# Minibinder variants against endoribonuclease YbeY

The target is endoribonuclease YbeY from the Parcubacteria group.

Target sequence: MDAAAKRLRISYKKIKDEVLGKEYDLSLAFLSASEMRDVTIRTKNKDKVSNVLSFPLSKTSGEILICRKAAAPFSVGYLFIHGLFHLKGFKHGVRMETQERRILKQFKLRMHEQNSHRN

Starting binder: SNFKNYYPPVLNPAEDDTVFKVLLILKIYEFQKAKKLTKEQVKIQERILEKIGEIVEDDPELKKLLEKAKKEFEKVK

A model of the two together, with the target as the first chain:
């Protein structure tokens, strides 16, 4: 098991419980780029390839789908949090951004992938 | 600013009948590549599939996709 996988583990359940509550039924899945492209074609969203999709099913259930290969510049943790607040009914704007920052800070997560250069 | 318009989209089931077709196709993909699910994951997916079934009850095409997703789910249950 590589060291990178051990260093950065996102507790999706704990974050989901904080944002949506323990009784919310959340399905989280990760898609390949080809699977996500298939979604783009079927939804006629030709302007952008989606990196996260949220499907509200009821007030207490939903699904989040993430494509890691389409995530940059965003971190996977941010995309997950972003999806959670959409499931919670937030619209894009300052109120949603404030809540996302609060959750990112609480769980020690970054909004963007960290870029570093080796000398 | 223009950069705020790059936030990822949310697919709204109430806005587009194809949204549930897309969701079901993605669930088929999810289950086809999944390893054995945990007991907790099985319970969550069962409740989600039941909810989807209630939503798509009157659409024969979507019901066929749901049955395929359920068949794939049984393989990883």
């Amino acid at each position: 098991m590589d060291a990178a996988a051990k260093r950065l583990r996102i507790s999706y359940k704990k974050i989901k419980d904080e944002v949506l509550g323990k009784e919310y039924d959340l399905s989280l899945a990760f898609l390949s780029a080809s699977e996500m492209r298939d979604v783009t074609i079927r939804t006629k969203n030709k302007d952008k390839v989606s990196n996260v999709l949220s499907f509200p099913l009821s007030k207490t259930s939903g699904e989040i789908l993430i494509c890691r290969k389409a995530a940059a510049p965003f971190s996977v943790g941010y995309l997950f949090i972003h999806g959670l607040f959409h499931l919670k009914g937030f619209k894009h704007g300052v109120r949603m951004e404030t809540q996302e920052r609060r959750i990112l800070k609480q769980f020690k997560l970054r909004m963007h992938e960290q870029n570093s250069h080796r000398n | 600013s223009n950069f705020k318009n790059y936030y990822p989209p949310v697919l709204n089931p109430a806005e587009d009948d194809t949204v549930f077709k897309v969701l079901l196709i993605l669930k088929i993909y999810e289950f086809q590549k999944a390893k054995k699910l945990t007991k907790e994951q099985v319970k969550i997916q069962e409740r989600i599939l039941e909810k989807i079934g209630e939503i798509v009850e009157d659409d024969p095409e979507l019901k066929k996709l749901l049955e395929k997703a359920k068949k794939e789910f049984e393989k990883v249950k």

Every structure and outcome here comes from a computer prediction of the interface, and none is measured.

## Step 1: P9D and I25E

Together, P9D in the binder's N-terminal loop and I25E in helix 1 are predicted to be advantageous. P9 only grazes target S50 and V52, whereas D9 forms a backbone hydrogen bond with target S54, plausibly because it has the amide hydrogen that proline lacks. At position 25, nonpolar contact with target R42 becomes a salt bridge. The pose also shifts, and binder Y7 loses its hold on target E97, so the gain cannot be assigned to one change or contact. This variant becomes the template.

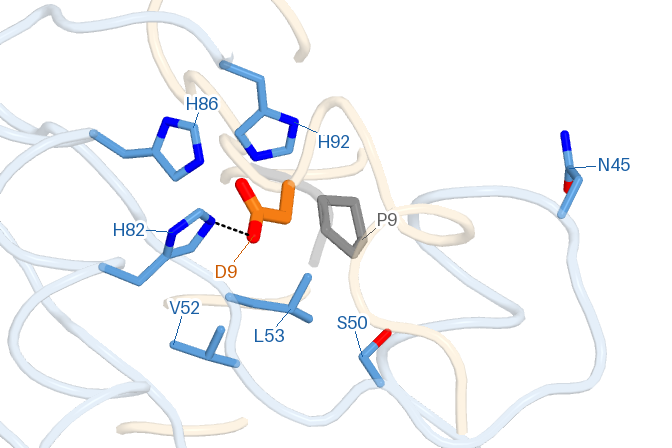
P9D near target S50, V52, H82 and H86, with the old side chain in gray, the new one in orange and target residues in blue. Only one of the repeated predictions is pictured each time, with dashes for its possible hydrogen bonds; only those that persist from model to model count as bonds in the text.

## Step 2: Y6W and R47Y

With Y6W in the loop and R47Y in helix 2, the design is expected to be a much weaker binder. Y6 scarcely reaches target N51, while W6 lies against target A72, P73 and F74 in a shifted pose. Y47 still touches target D25 but cannot replace the arginine's salt bridge. Losing that charge pair is a likely cost, although the two changes are not separated here. The template stays.

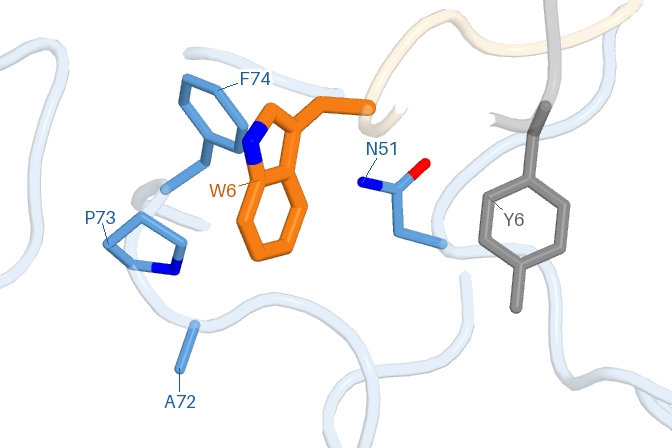
Y6W with target N51, A72, P73 and F74, the old binder overlaid on the new pose.

## Step 3: E30L

The single change E30L, in helix 1, is predicted to be advantageous. Binder E30 sits close to another negative charge, target E63. Leucine removes that pairing and rests against target L31, while binder L26 regains contact with target L65. Relief of repulsion and a better match to this hydrophobic patch probably both contribute. L30 joins the template.

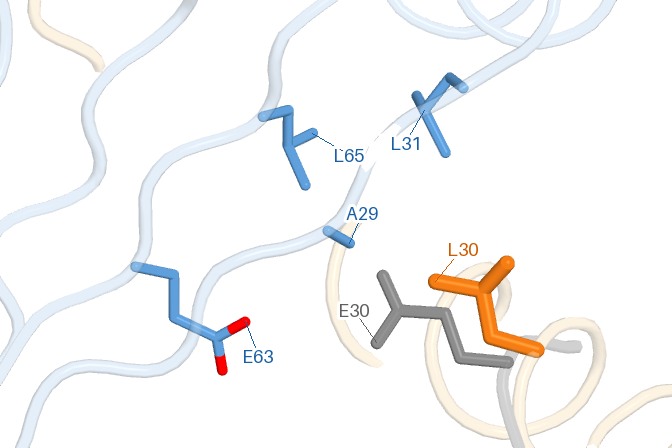
E30L among target A29, L31, E63 and L65.

## Step 4: L11K

L11K in the loop is predicted to be tolerated, with no clear gain. L11 nestles against target T43, L53 and F55 and shares a backbone hydrogen bond with target S54. Lysine only brushes target T43, K44 and P56, and as the pose moves, binder D9 also loses its bond to S54. The contacts do not explain why these losses cost so little. The template keeps L11.

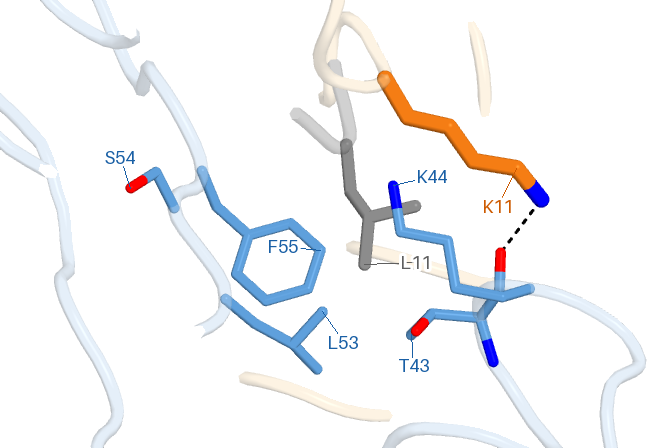
L11K beside target T43, K44, L53, S54 and F55.

## Step 5: R47N and I48N

The helix 2 pair R47N and I48N is predicted to be damaging. N47 holds target D25 through a hydrogen bond in place of a salt bridge. I48 lies against target D25 and S27, whereas N48 meets target L57. A neutral amide may be a poorer partner for the carboxylate than arginine, and losing the hydrophobic isoleucine may add to the cost. Neither change is kept.

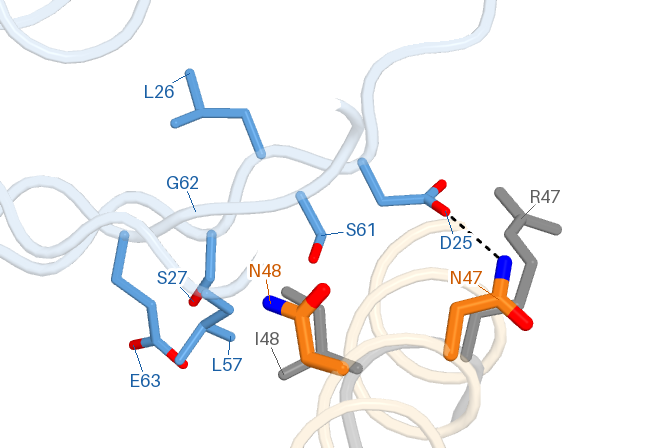
R47N and I48N with target D25, S27, L57 and their neighbors.

## Step 6: R47L

R47L alone is predicted to be severely damaging. Leucine remains against target D25, but the salt bridge is gone, and new contacts from binder I48 and I52 to target L57 do not compensate. This isolates position 47 and suggests that D25 needs a charged partner, consistent with the tyrosine and asparagine variants. R47 stays in the template.

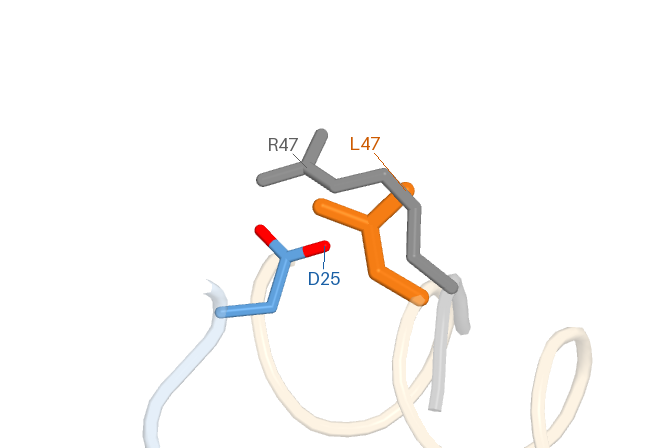
R47L next to target D25.

## Step 7: Y7S and D9E

The loop changes Y7S and D9E leave predicted binding about level. Tyrosine and serine at position 7 both make only glancing contact with target H92. E9 preserves the backbone bond to target S54 and adds a salt bridge with target K44. That extra pair brings no evident benefit, perhaps because water competes for both charges. The template is unchanged.

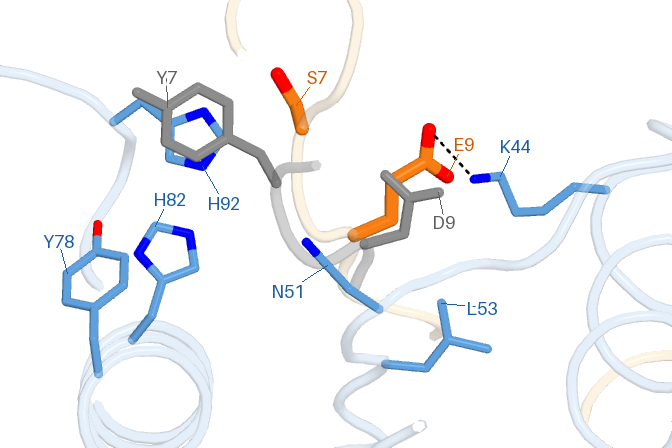
Y7S and D9E with target K44, L53, H82 and H92.

## Step 8: N5F and I44E

Combining N5F in the loop with I44E in helix 2 is predicted to be highly damaging. In the template, N5 has no settled contact and I44 leans on target D25. The variant cannot be placed reliably on the target, so its contacts are unknown. Repulsion between the new glutamate and D25 is a reasonable guess, but N5F could also contribute. Both changes are dropped.

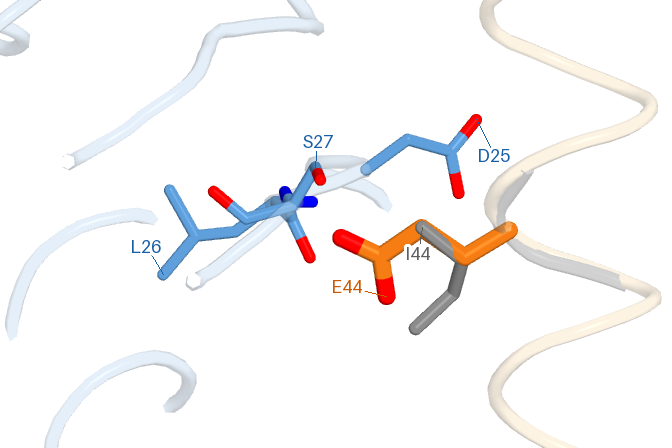
I44E near target D25, L26 and S27, with the variant overlaid on the earlier design's pose.

## Step 9: P8N and L23M

P8N in the loop and L23M in helix 1 are predicted to be tolerated, without improvement. P8 skims target V52, while N8 contacts target K44 and hydrogen bonds to it through the binder backbone. M23 retains leucine's contact with target E63 and reaches target F55, as suits a flexible hydrophobic replacement. Binder V19 loses contact with target T43, which may offset these additions. Neither change is carried forward.

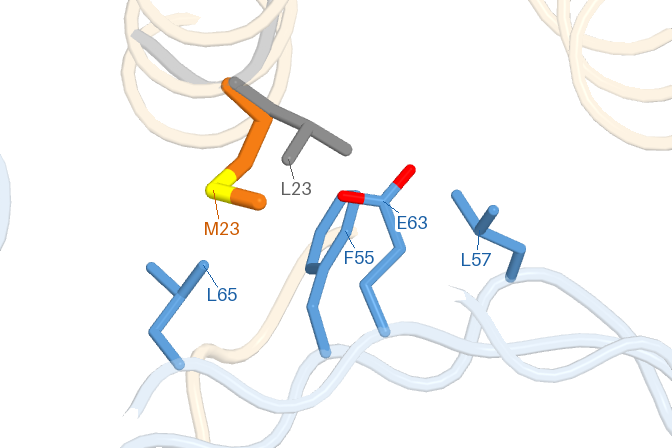
L23M among target F55, L57, E63 and L65.

## Step 10: Y6F and Y7K

A loop carrying Y6F and Y7K is expected to bind about as well as the template. Y6 touches target F74, whereas F6 settles into a largely hydrophobic patch that also includes target V52, Y78, L79 and H82. Position 7 trades a faint contact with target H92 for a backbone hydrogen bond to target K48. The broader footprint yields no predicted advantage, and the template stands.

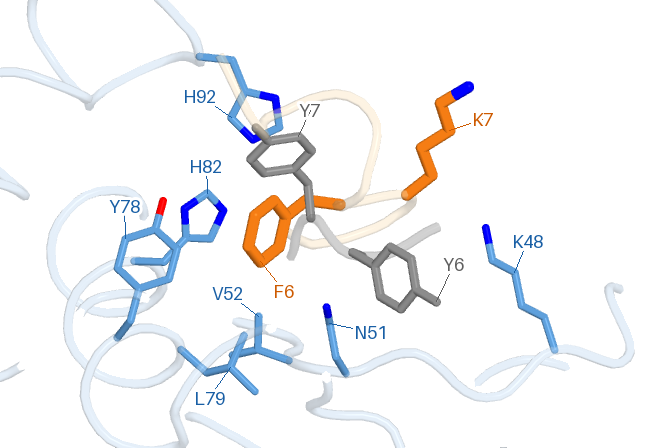
Y6F and Y7K with target K48, V52, Y78, L79, H82 and H92.

## Step 11: L26Y and I48V

L26Y in helix 1 and I48V in helix 2 are expected to make a far weaker binder. L26 fits among target L31, V39 and L65, but tyrosine retains only L31. The shorter V48 gives up isoleucine's close contact with target D25 and S27, and binder I44 also loses D25. Too much bulk at one site and too little at the other could each be responsible. The template keeps L26 and I48.

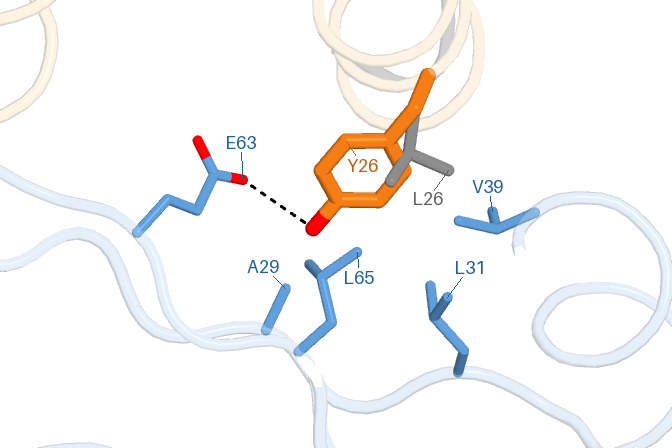
L26Y among target A29, L31, V39, E63 and L65.

## Step 12: D9V and E25Q

D9V in the loop, paired with E25Q in helix 1, is predicted to be damaging. V9 maintains the backbone bond to target S54 and also touches target K44. Q25 reduces the salt bridge with target R42 to a hydrogen bond. Since the loop bond survives, the lost charge at position 25 is a plausible cause, though it is not tested alone. The pair is set aside.

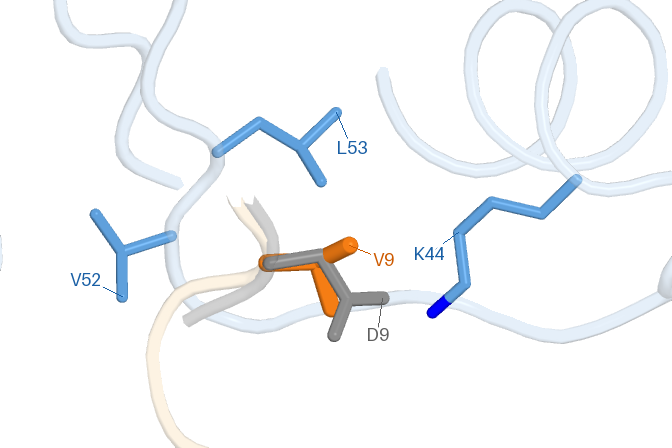
D9V beside target K44, V52 and L53.

## Step 13: Y29R and Q45F

The variant with Y29R in helix 1 and Q45F in helix 2 is expected to be a much weaker binder. Y29 lies against target E35 and hydrogen bonds to it, but arginine finds no stable contact despite its complementary charge. F45 cannot make glutamine's hydrogen bond to target S27. Binder L30 also comes away from target L31. Either lost polar contact could matter, and the template retains both original residues.

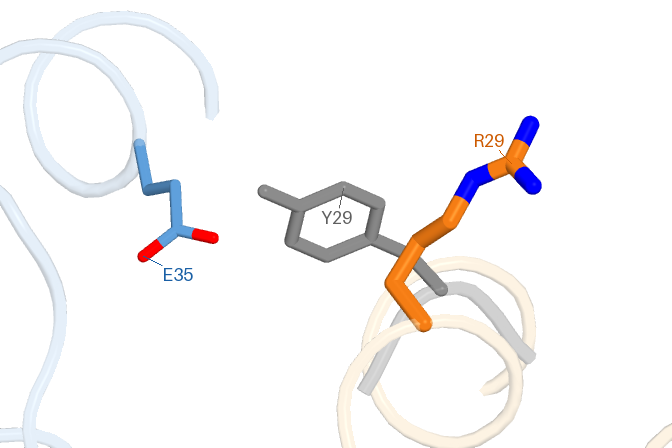
Y29R next to target E35.

## Step 14: T18Q and F20M

T18Q and F20M, both in helix 1, are predicted to be advantageous. T18 hardly reaches target R42, while the longer glutamine hydrogen bonds to that residue's backbone. M20 has less contact with target L57 than phenylalanine does, but binder I52 now meets L57. The gain may come from the new bond, the rearrangement around L57, or both. The two changes enter the template.

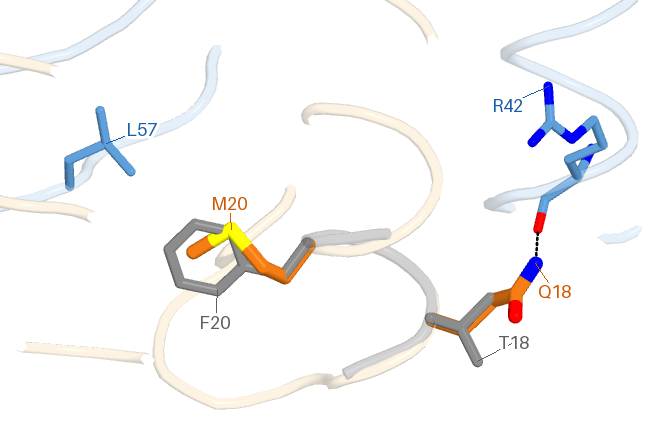
T18Q and F20M with target R42 and L57.

## Step 15: D9R

The loop charge reversal D9R is predicted to be tolerated, with little net effect. In the current template, D9 hydrogen bonds to target H82 and H86 as well as to the backbone of target S54. Arginine loses the histidine bonds and brings a positive charge near target K44, yet keeps the S54 bond. This suggests that the backbone matters more than the side chain here. D9 stays.

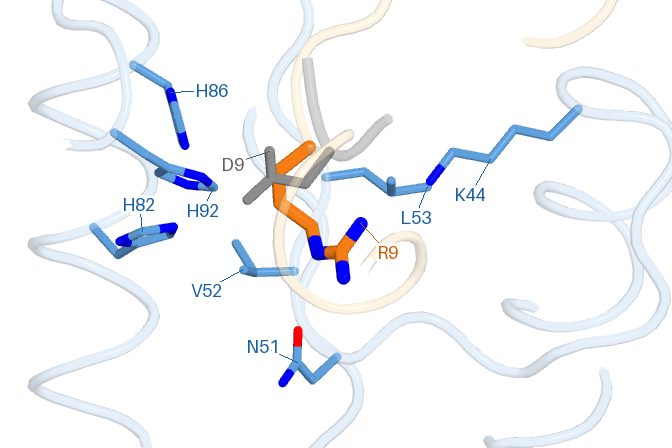
D9R near target K44, H82, H86 and H92.

## Step 16: Y6F

On its own, Y6F is predicted to be neutral. Y6 has no persistent target contact in this template, while phenylalanine again lodges among target N51, V52, F74, Y78, L79 and H82. As in step 10, the added loop contacts bring no advantage, for reasons the structure does not reveal. The change is not adopted.

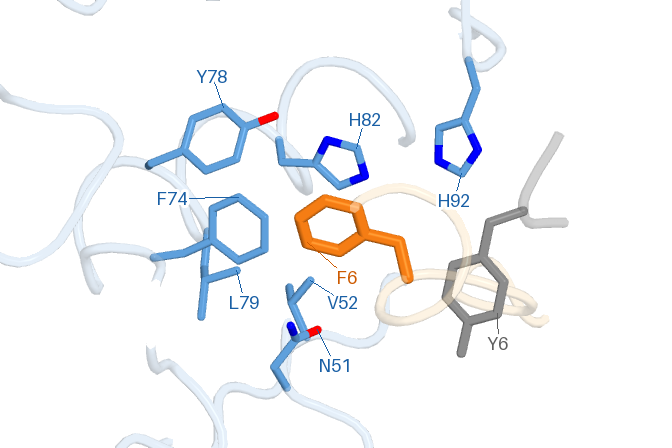
Y6F with target V52, F74, Y78, L79 and H82, the old binder overlaid on the new pose.

## Step 17: V10Q and L26I

Predicted binding holds steady with V10Q in the loop and L26I in helix 1. Q10 rests on target P56 and H86, just as valine does. I26 keeps target L31 and exchanges target L65 for V39. A similarly sized aliphatic side chain appears to suit this patch about as well as leucine. The template is retained.

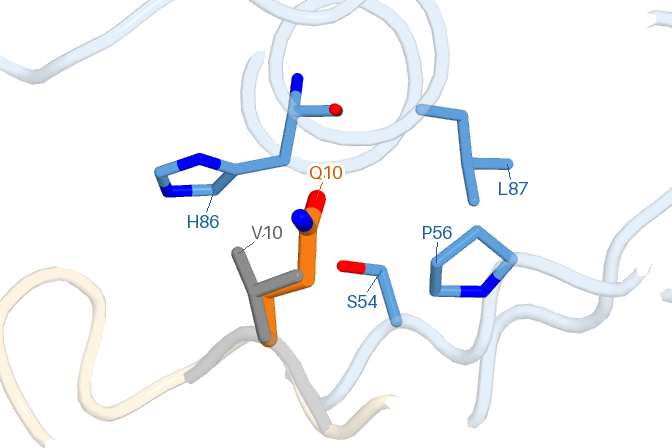
V10Q among target S54, P56, H86 and L87.

## Step 18: Y6D

Y6D in the loop is predicted to be tolerated, offering no gain. Neither tyrosine nor aspartate engages the target steadily, although binder Y7 now touches target K44. Position 6 seems to contribute little in this pose, and the template keeps its tyrosine.

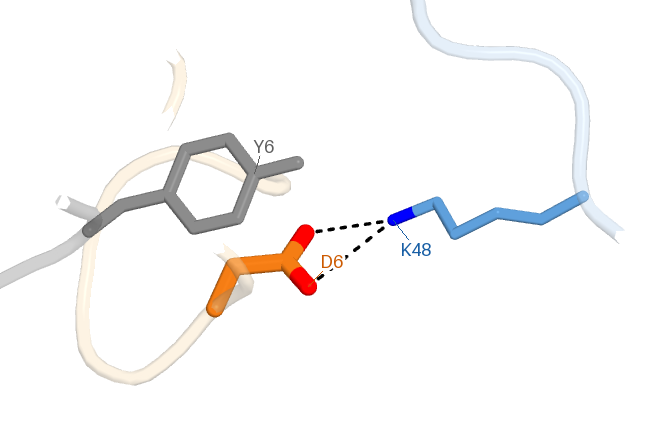
Y6D with target K48, the old binder overlaid on the new pose.

## The resulting design

The best design is the template from step 14, carrying P9D, T18Q, F20M, I25E and E30L. Its interface is confidently modelled, and it is expected to be a much stronger binder than the start.

Final binder: SNFKNYYPDVLNPAEDDQVMKVLLELKIYLFQKAKKLTKEQVKIQERILEKIGEIVEDDPELKKLLEKAKKEFEKVK

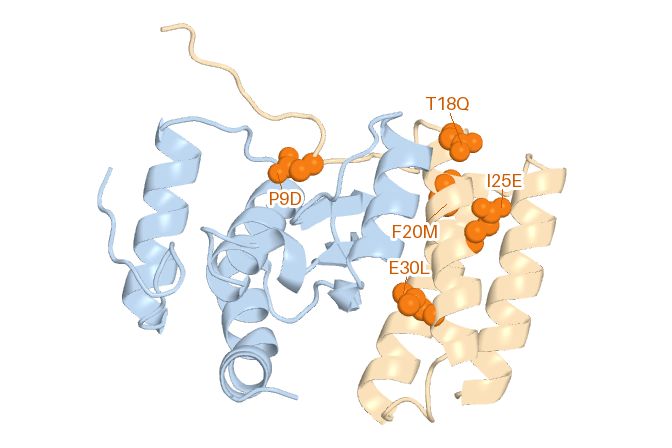
The whole final complex, with the target in pale blue, the binder in pale orange and side chains that differ from the start as orange spheres.

## What this target wants from a binder

The predictions most clearly favor arginine at binder position 47, paired with target D25, and leucine at position 30, against target L31. Each is supported by a single change.

Along helix 1, they favor nonpolar side chains at positions 19, 22, 23 and 26, covering target L31, V39, T43, F55 and L65. Polar partners surround these: binder Q18 and E25 meet target R42, binder K27 meets target E63, and binder Y29 and K33 meet target E35. In helix 2, the favored arrangement has isoleucines at 44 and 48 and a hydrogen bond from Q45 to target S27. These preferences rest on paired changes or on contacts alone, so they are less certain.

In the loop, the predictions favor a non-proline residue at position 9 that can bond to the backbone of target S54. Several loop side chains can vary, and extra contacts around positions 6 to 8 bring no predicted gain. The predictions argue against an uncharged residue at 47 and against glutamate at 30, near target E63. More tentatively, they disfavor an acid at 44, a bulky aromatic at 26, a smaller or polar residue at 48, and replacing the polar partners at 25, 29 and 45.